Student: The target is a secreted protein from Nocardia, or possibly one domain of it: MAFGVATTVASAPMAVAAIDPVVTNCATYPYEKVVRPDRLLLACGDAGLWVKDITWTSWGPDTAEGEGTQLRKTCRPDCATGGVASGPTHITLRKVVQPENRYTEAAITDLNGKAETWPL

The starting nanobody is: QVQLVESGGGSVQAGGSLRLSCAASGRTTGIFWMAWFRQAPGKERENVAVIYRPSGKAYYAESVKGRFTISRDNAKNTVYLQMNSLKPEDTAVYYCAALSDFEGDYWGPEDYDYWGQGTQVTVSS

Structure prediction before any mutation:
Amino acid sequence: MAFGVATTVASAPMAVAAIDPVVTNCATYPYEKVVRPDRLLLACGDAGLWVKDITWTSWGPDTAEGEGTQLRKTCRPDCATGGVASGPTHITLRKVVQPENRYTEAAITDLNGKAETWPL
Amino acid sequence: QVQLVESGGGSVQAGGSLRLSCAASGRTTGIFWMAWFRQAPGKERENVAVIYRPSGKAYYAESVKGRFTISRDNAKNTVYLQMNSLKPEDTAVYYCAALSDFEGDYWGPEDYDYWGQGTQVTVSS
């Protein structure tokens, strides 16, 4: 006798918890979409610029903010044998696009303090 | 972890062409740089060509520019070296090598994690 228990579907649509945006990180191969990576490659075409040891202070629906170490291939004396320059930087991720819920721009300060933006 | 197998070596007359292949197997995720090195008897191992796998960007030793082309087929985890206008000075054992992180020094041999056993190329005059 399975009759006699009517369960009313009680739906209480609450505010859906915000899902963290992702960033495409070309520091893996194949590329992966990740949340709060500790290392992010910005120059994906030749591995010429990346930020590592990232501590994220926020990871929000519109922007993310973090601190890390930028590393740049110098091409001095040439790009095959050139060294790597490094220093601290602040990194911002922004310009979230839908439906992927993905940051599409990174902003950093370069080694001279100049603002720089990179597509993601 | 990662195994590299070269093929395509052999003997040719000067002016001829050869195409080397290097197939990678195993855990190939994170292999960013692949390269061809060569070593002639009595000489140090030297870089010939390097490719960045994600983009296909390539770098060449001056002695081979315009004659050799490195390429990749990422679906097959394979790198090729097309060698045209071969000279007797190109005679060597050719080695495929792979570097597992984008941060490494891709021009020198010291940072390369994986090496093939080599394939002989002999160019007769």
């Amino acid at each position: 006798m399975a009759f006699g228990v009517a369960t009313t579907v009680a739906s209480a649509p609450m505010a859906v918890a915000a899902i963290d945006p992702v960033v495409t990180n070309c520091a893996t191969y194949p590329y992966e979409k990740v949340v709060r990576p500790d290392r992010l490659l910005l120059a994906c075409g030749d591995a010429g610029l990346w930020v590592k040891d990232i501590t994220w202070t926020s990871w929000g629906p519109d922007t993310a903010e973090g601190e890390g170490t930028q590393l740049r291939k110098t091409c001095r004396p040439d790009c095959a044998t050139g060294g790597v320059a490094s220093g601290p930087t602040h990194i911002t991720l922004r310009k979230v696009v839908q439906p992927e819920n993905r940051y599409t721009e990174a902003a950093i300060t370069d080694l001279n303090g100049k603002a720089e933006t990179w597509p993601l | 972890q990662v195994q590299l197998v070269e093929s395509g070596g052999g003997s040719v007359q000067a002016g001829g062409s050869l195409r080397l292949s290097c197939a990678a197997s195993g855990r190939t995720t994170g292999i960013f740089w692949m390269a061809w090195f060569r070593q002639a008897p009595g000489k140090e191992r030297e870089n010939v060509a390097v490719i960045y796998r994600p983009s296909g960007k390539a770098y060449y030793a001056e002695s081979v520019k315009g004659r050799f082309t490195i390429s990749r087929d990422n679906a097959k985890n394979t790198v090729y070296l097309q060698m045209n206008s071969l000279k007797p000075e190109d005679t060597a054992v050719y080695y495929c090598a792979a570097l597992s992180d984008f941060e490494g020094d891709y021009w020198g041999p010291e940072d390369y994690d994986y090496w093939g056993q080599g394939t002989q190329v002999t160019v007769s005059s």

Tutor: All structures and binding outcomes here are predicted, not measured.

Student: In the first trial, does binding rise after editing the nanobody's Glu103 to Asp, Gly104 to Leu and Tyr106 to Lys, numbering sequentially along the chain?

Tutor: No, predicted binding falls sharply, and the binder finds no reliable placement. In its CDR3 loop, Glu103 forms a salt bridge with target Arg39 and a hydrogen bond to Trp50, Gly104 grazes Lys73, and Tyr106 contacts Lys73, Cys79 and Ala80. The shorter Asp may not reach its partners, but any of these edits could be responsible.

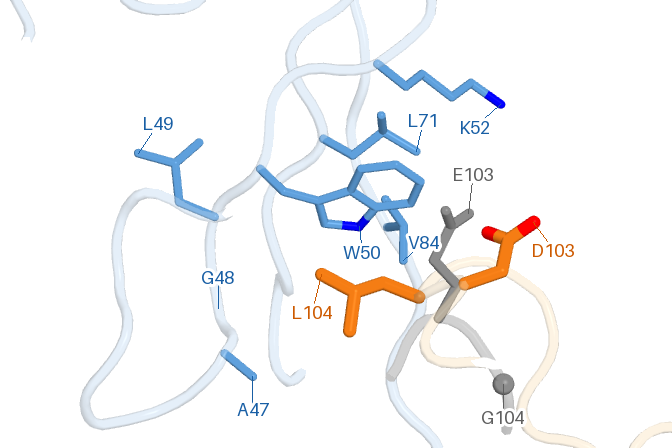
Glu103 to Asp and Gly104 to Leu near target Trp50 and Lys52, with old side chains gray, new ones orange and target residues blue. Each close-up shows one of several predicted models, with close polar atoms joined by dashes; the text counts only contacts that most of the models share.

Student: If the binder carries Pro54 to Ile, does binding get stronger?

Tutor: No, it is predicted to weaken, and the docking becomes uncertain. Pro54 in CDR2 rests against target Tyr29 and Tyr31. Ile is also hydrophobic, so proline's compact ring or backbone rigidity probably matters.

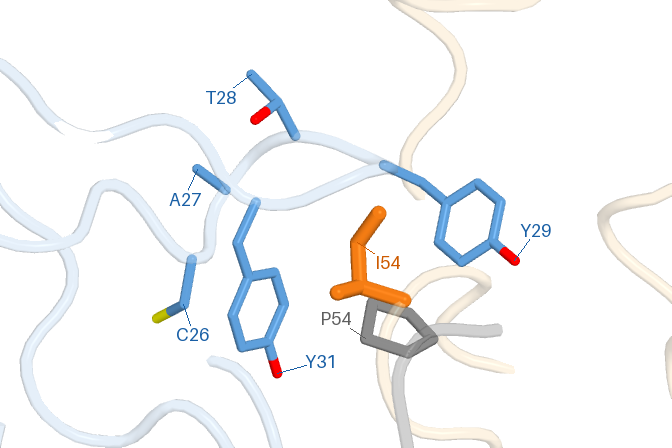
Pro54 to Ile beside target Tyr29 and Tyr31.

Student: With Gly30 to Ala, Phe102 to Ser and Asp105 to Tyr, is it a tighter or looser binder?

Tutor: Much looser in the prediction, with no dependable binding position. Gly30 in CDR1 hydrogen-bonds backbone to backbone with target Tyr29, while Asp105 has no lasting contact. Phe102 lies against target Ala27, Arg39, Leu41, Ala47 and Trp50. Small, polar Ser could hardly cover that mostly hydrophobic patch, making it the main suspect.

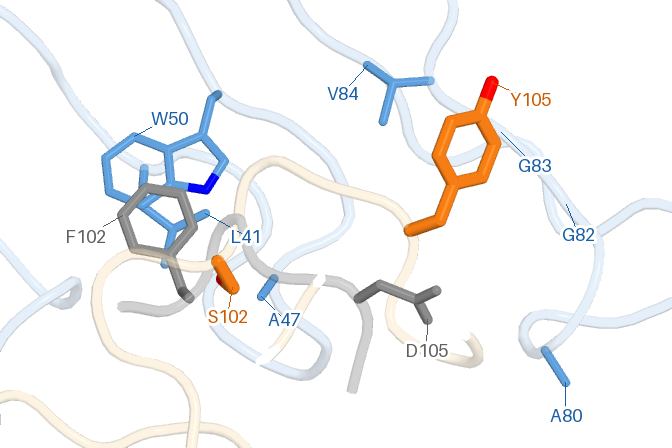
Phe102 to Ser and Asp105 to Tyr near target Leu41, Trp50 and Ala80.

Student: Does binding rise after Phe32 to Tyr and Asp101 to Asn?

Tutor: No, computed binding drops steeply, leaving no trustworthy complex. Phe32 in CDR1 lies along target Ala27, Thr28 and Tyr29, and Asp101 pairs with target Arg39. Either the added hydroxyl or the lost negative charge could be the cause.

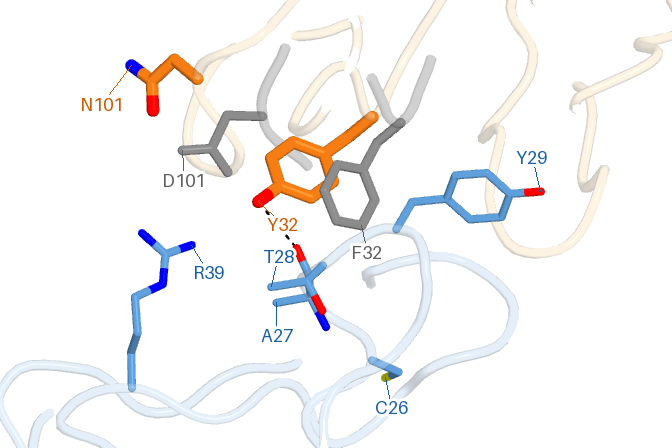
Phe32 to Tyr and Asp101 to Asn near target Ala27, Tyr29 and Arg39.

Student: Would Gly108 to Arg strengthen binding?

Tutor: Yes, it is predicted to, and this becomes the running best. Neither residue holds steadily to the target from this CDR3 position, and binder Tyr106 even loses its packing against target Ala80. The contacts don't explain the gain, though replacing glycine may steady the loop.

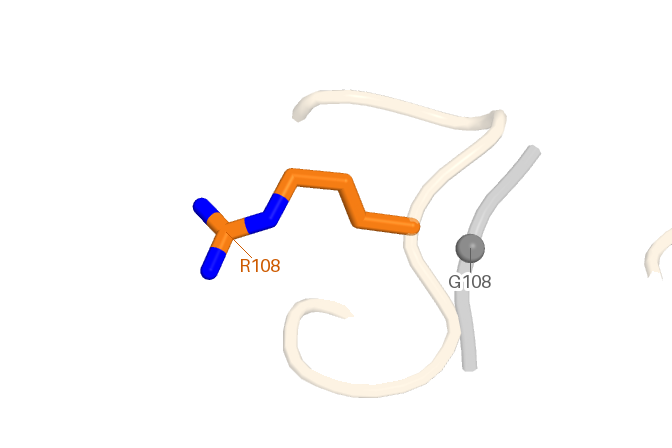
Gly108 to Arg, with no target residue close enough to draw.

Student: Relative to the new running best, is a variant with Gly30 to Glu and Phe102 to Pro tighter or looser?

Tutor: Far looser by prediction, with no settled arrangement. Besides covering its hydrophobic patch, Phe102 makes a backbone hydrogen bond to target Lys73. Pro removes the aromatic ring and constrains the backbone, while Glu puts a charge beside target Tyr29. Their effects can't be separated.

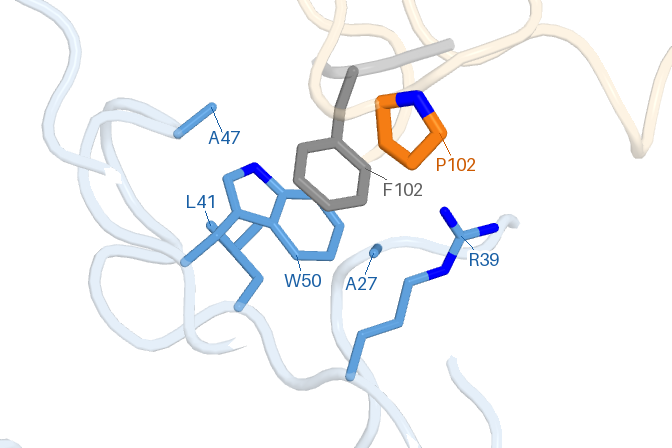
Phe102 to Pro by target Leu41, Ala47 and Trp50.

Student: Does binding rise after Gly30 to Ser and Tyr52 to Phe?

Tutor: No, modelled binding falls a long way, and the placement is unclear. Tyr52 in CDR2 lies against target Gly45, Asp46 and Ala47, and Phe lacks only its hydroxyl. Ser might disturb Gly30's backbone bond to target Tyr29, but neither edit is isolated.

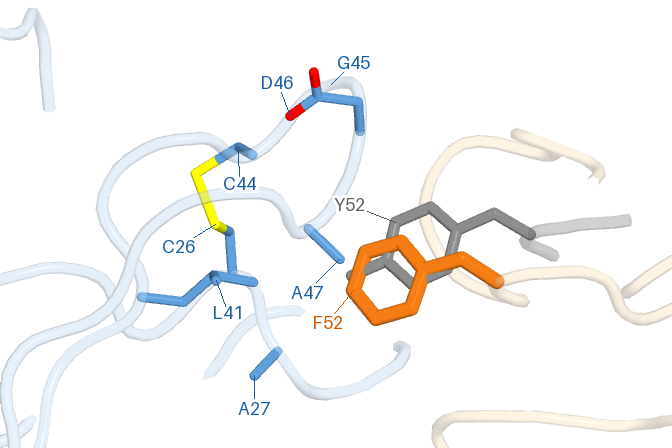
Tyr52 to Phe beside target Gly45, Asp46 and Ala47.

Student: If the binder carries Pro54 to Phe, does it bind more strongly?

Tutor: No, it is expected to weaken greatly, with no convincing fit. Phe might seem a natural partner for target Tyr29, which Pro54 touches. As with Ile, however, a bulkier residue without proline's backbone constraint appears unsuitable.

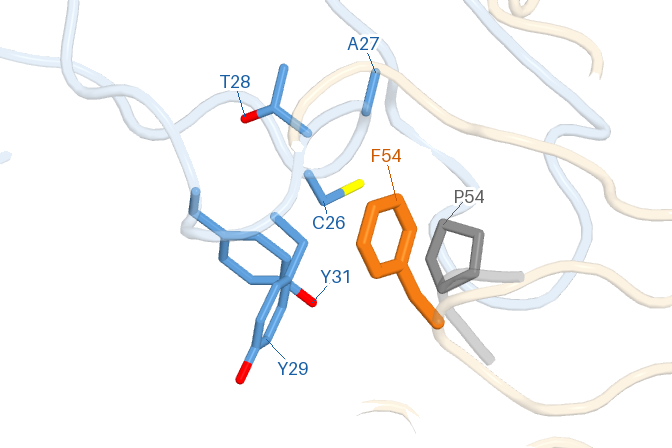
Pro54 to Phe near target Tyr29 and Tyr31.

Student: Tighter or looser with Ser55 to Leu and Glu103 to Gln?

Tutor: Much looser, the predictions say, and the complex is poorly defined. Ser55 in CDR2 hydrogen-bonds to the backbone of target Gly45, which Leu's side chain cannot do. Gln keeps Glu103's length but lacks the charge for target Arg39. Either loss could matter.

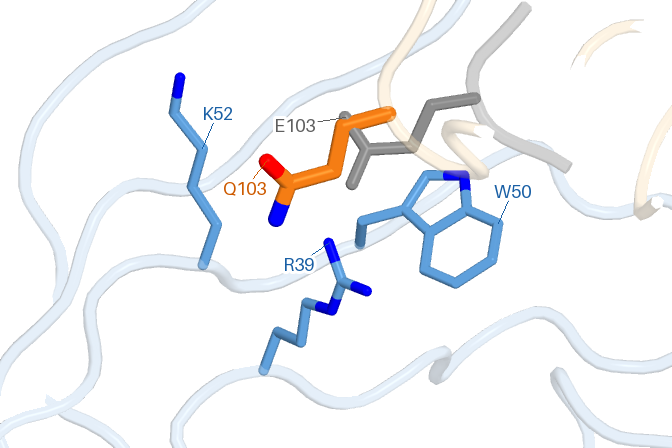
Glu103 to Gln near target Arg39 and Trp50.

Student: Does binding rise after Trp33 to Phe, Asp105 to Asn and Tyr106 to Phe?

Tutor: Yes, predicted binding rises, and all three join the running best. Previously unengaged, position 105 now hydrogen-bonds to the backbone of target Ala80, perhaps because Asn can donate a hydrogen bond where Asp cannot. Phe33, like Trp33, only brushes target Asp46, Ala47 and Lys73. Position 106 gives up its contacts with target Lys73 and Cys79, and binder Asp101 loses its salt bridge, so those seem dispensable. The credit belongs to the set.

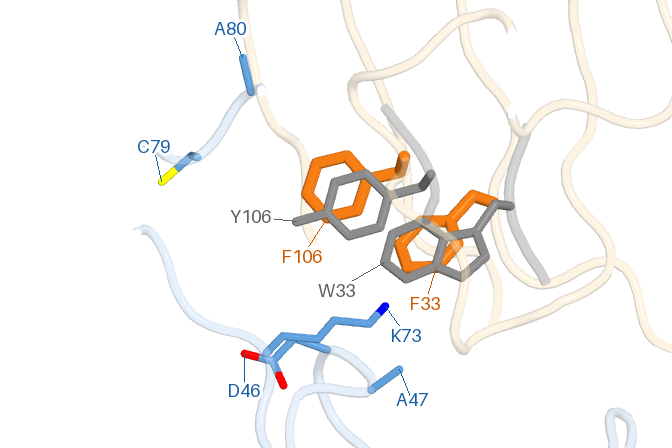
Trp33 to Phe and Tyr106 to Phe near target Asp46, Lys73 and Cys79.

Student: Would Arg108 to Asn make binding stronger?

Tutor: No, it weakens in the prediction. Arg108 now just grazes target Ala80, and Asn makes no stable contact. Arg outdoes both Gly and Asn, possibly through its length or charge, but so faint a contact explains little.

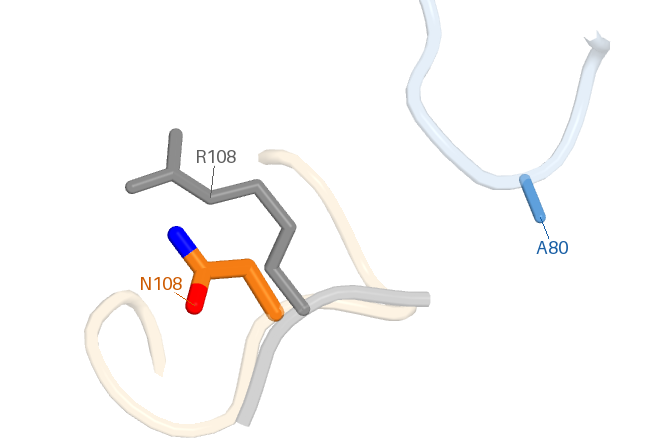
Arg108 to Asn near target Ala80.

Student: Is the variant with Phe32 to Tyr and Asn105 to Asp tighter or looser than the running best?

Tutor: It is computed to be far looser. Tyr32 keeps Phe's packing and adds hydrogen bonds to the backbone of target Ala27 and Thr28, while Asp105 loses the bond to target Ala80. Either edit may be costly, and extra hydrogen bonds evidently don't guarantee a gain.

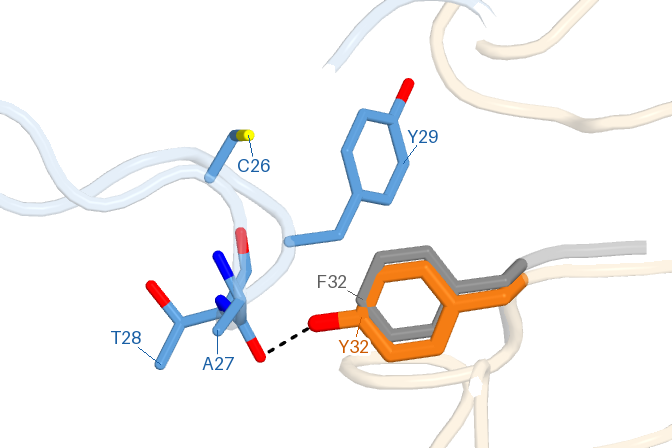
Phe32 to Tyr alongside target Ala27, Thr28 and Tyr29.

Student: Does binding rise after Arg53 to Val and Ala58 to Thr?

Tutor: Yes, modelled binding rises, and both CDR2 edits are carried forward. Val53 leans on target Tyr29 as Arg did, so that contact seems to need no charge. Position 58 stays unengaged. Elsewhere, binder Asn105 gains a hydrogen bond to the backbone of target Gly82, while framework Asn74 loses its bond to Tyr29. Which edit helps is unresolved.

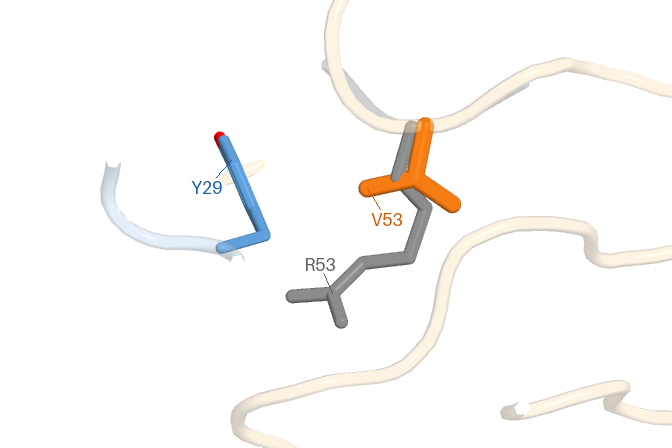
Arg53 to Val against target Tyr29.

Student: If the binder carries Gly30 to Ala, Tyr52 to Val and Phe102 to Tyr, does binding strengthen?

Tutor: No, predicted binding stays about the same, so the running best stands. Ala30 loses the backbone bond to target Tyr29, and Val52 only skims target Cys44 and Gly45. Tyr102 keeps Phe's contacts except Arg39. Binder Val53 leaves Tyr29, Pro54 picks up target Thr28, and Phe32 shifts from Thr28 and Tyr29 to Leu41 and Ala47. The interface seems able to rearrange, perhaps because position 102 remains aromatic.

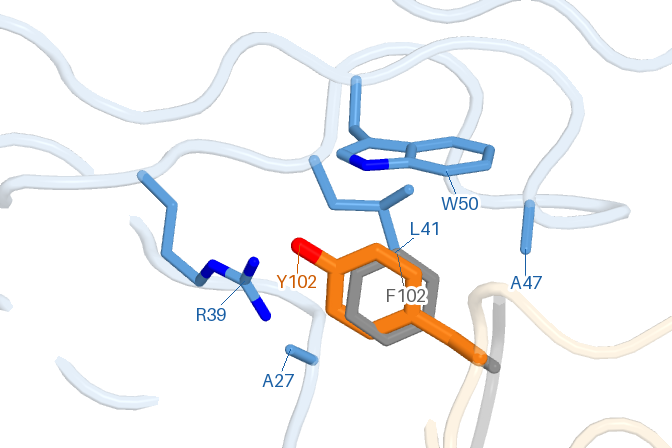
Phe102 to Tyr among target Ala27, Leu41, Ala47 and Trp50.

Student: Tighter or looser with Glu103 to Met?

Tutor: Far looser as predicted, with no credible docking. Met could lie against target Trp50, but cannot replace Glu's hydrogen bond to it or the salt bridge with Arg39. This lone edit points to the carboxylate's importance, consistent with the trials containing Gln and the shorter Asp.

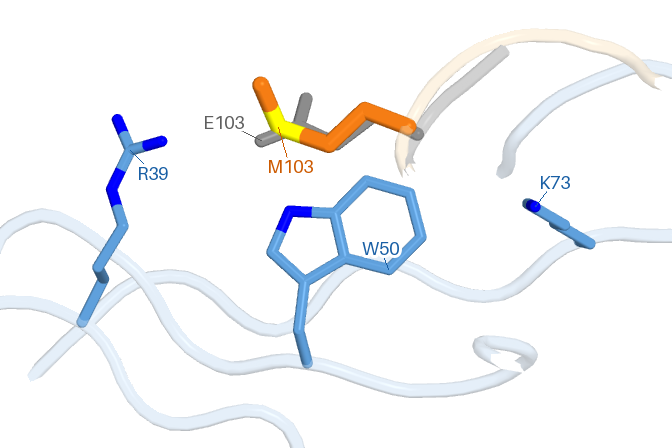
Glu103 to Met near target Arg39 and Trp50.

Student: Does binding rise after Phe102 to Ile and Trp107 to Phe?

Tutor: No, computed binding falls heavily, and the binder's position is uncertain. Ile is hydrophobic but lacks Phe102's flat ring for the patch around target Leu41 and Trp50. Trp107 in CDR3 covers target Cys79 and Ala80, where Phe offers less surface. Both edits may contribute.

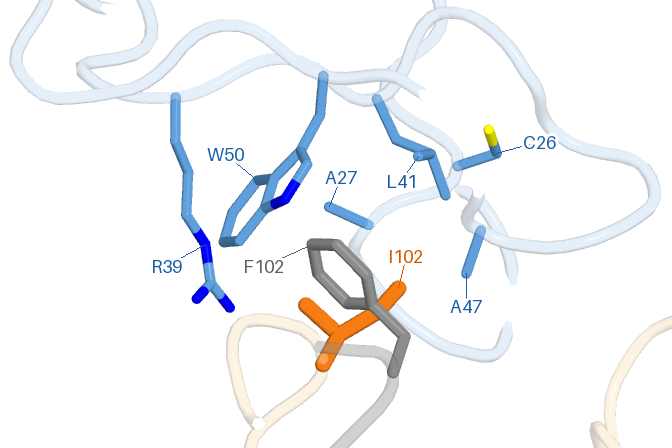
Phe102 to Ile by target Leu41, Ala47 and Trp50.

Student: Would Gly30 to Ile, Phe32 to Tyr and Tyr59 to Gln strengthen binding?

Tutor: No, it is expected to weaken greatly. Ile30 trades the backbone bond for packing against target Thr28 and Tyr29. Tyr32 again hydrogen-bonds to the Ala27 and Thr28 backbone but now packs only against Ala27. Gln59 loses a faint touch on target Asp46, and binder Pro54 leaves target Tyr31. Added bulk in CDR1 may displace its neighbors.

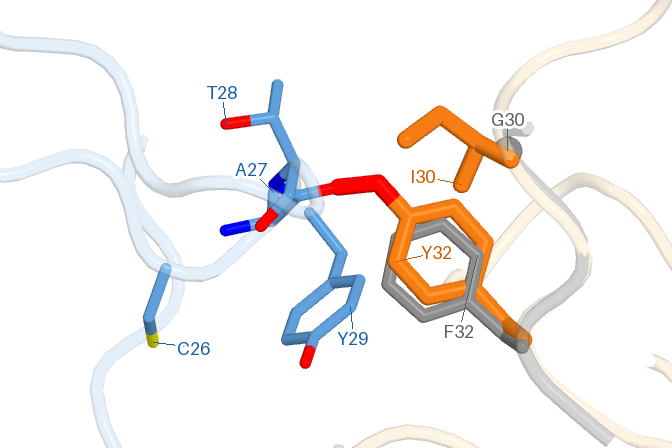
Phe32 to Tyr and Gly30 to Ile beside target Ala27, Thr28 and Tyr29.

Student: Relative to the running best, is Ser55 to Thr tighter or looser?

Tutor: Neither; predicted affinity is about equal, so Ser stays. Thr keeps a hydroxyl, the hydrogen bond to the backbone of target Gly45 and the packing there. Its extra methyl seems simply tolerated.

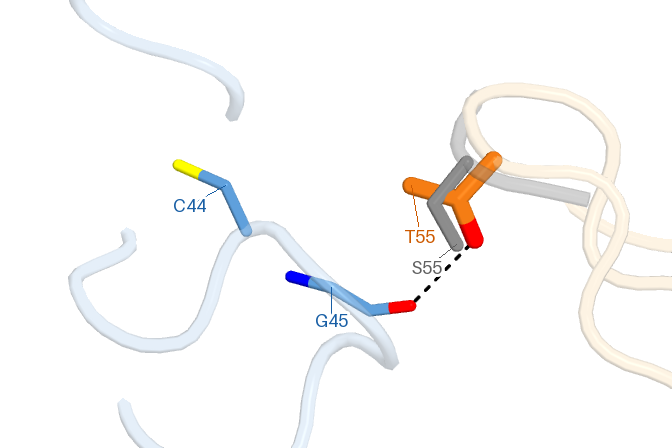
Ser55 to Thr beside target Cys44 and Gly45.

Student: Which design is best overall?

Tutor: The one carrying Trp33 to Phe, Arg53 to Val, Ala58 to Thr, Asp105 to Asn, Tyr106 to Phe and Gly108 to Arg. It is predicted to bind far better than the start, with moderate confidence in its interface: QVQLVESGGGSVQAGGSLRLSCAASGRTTGIFFMAWFRQAPGKERENVAVIYVPSGKTYYAESVKGRFTISRDNAKNTVYLQMNSLKPEDTAVYYCAALSDFEGNFWRPEDYDYWGQGTQVTVSS

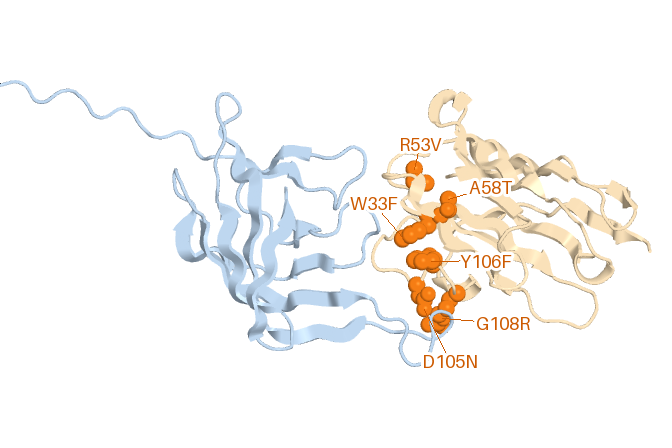
The final complex, with the target pale blue, the binder pale orange and the changed side chains as orange spheres.

Student: What does this target want from a binder?

Tutor: The predictions favor an aromatic ring at binder position 102, on the target patch around Leu41, Ala47 and Trp50, with Glu103 reaching Arg39 and Trp50. Along target Ala27 to Tyr31, they favor the binder's Phe32, Pro54 and a small residue at 30, with Val53 alongside.

At target Gly45 to Ala47, the best design offers Ser55, where Thr also serves, Lys57 in a salt bridge with Asp46, and Tyr52, though Val is tolerated there in one combination. At the loop from Cys79 to Gly82, it uses Trp107 for packing and Asn105 for a backbone hydrogen bond. Arg108 is favored for reasons that remain unclear.

The clearest things to avoid are bulky replacements for Pro54 and loss of Glu103's carboxylate. Nonaromatic residues at 102 and Tyr at 32 also accompany large predicted losses, though always together with other edits.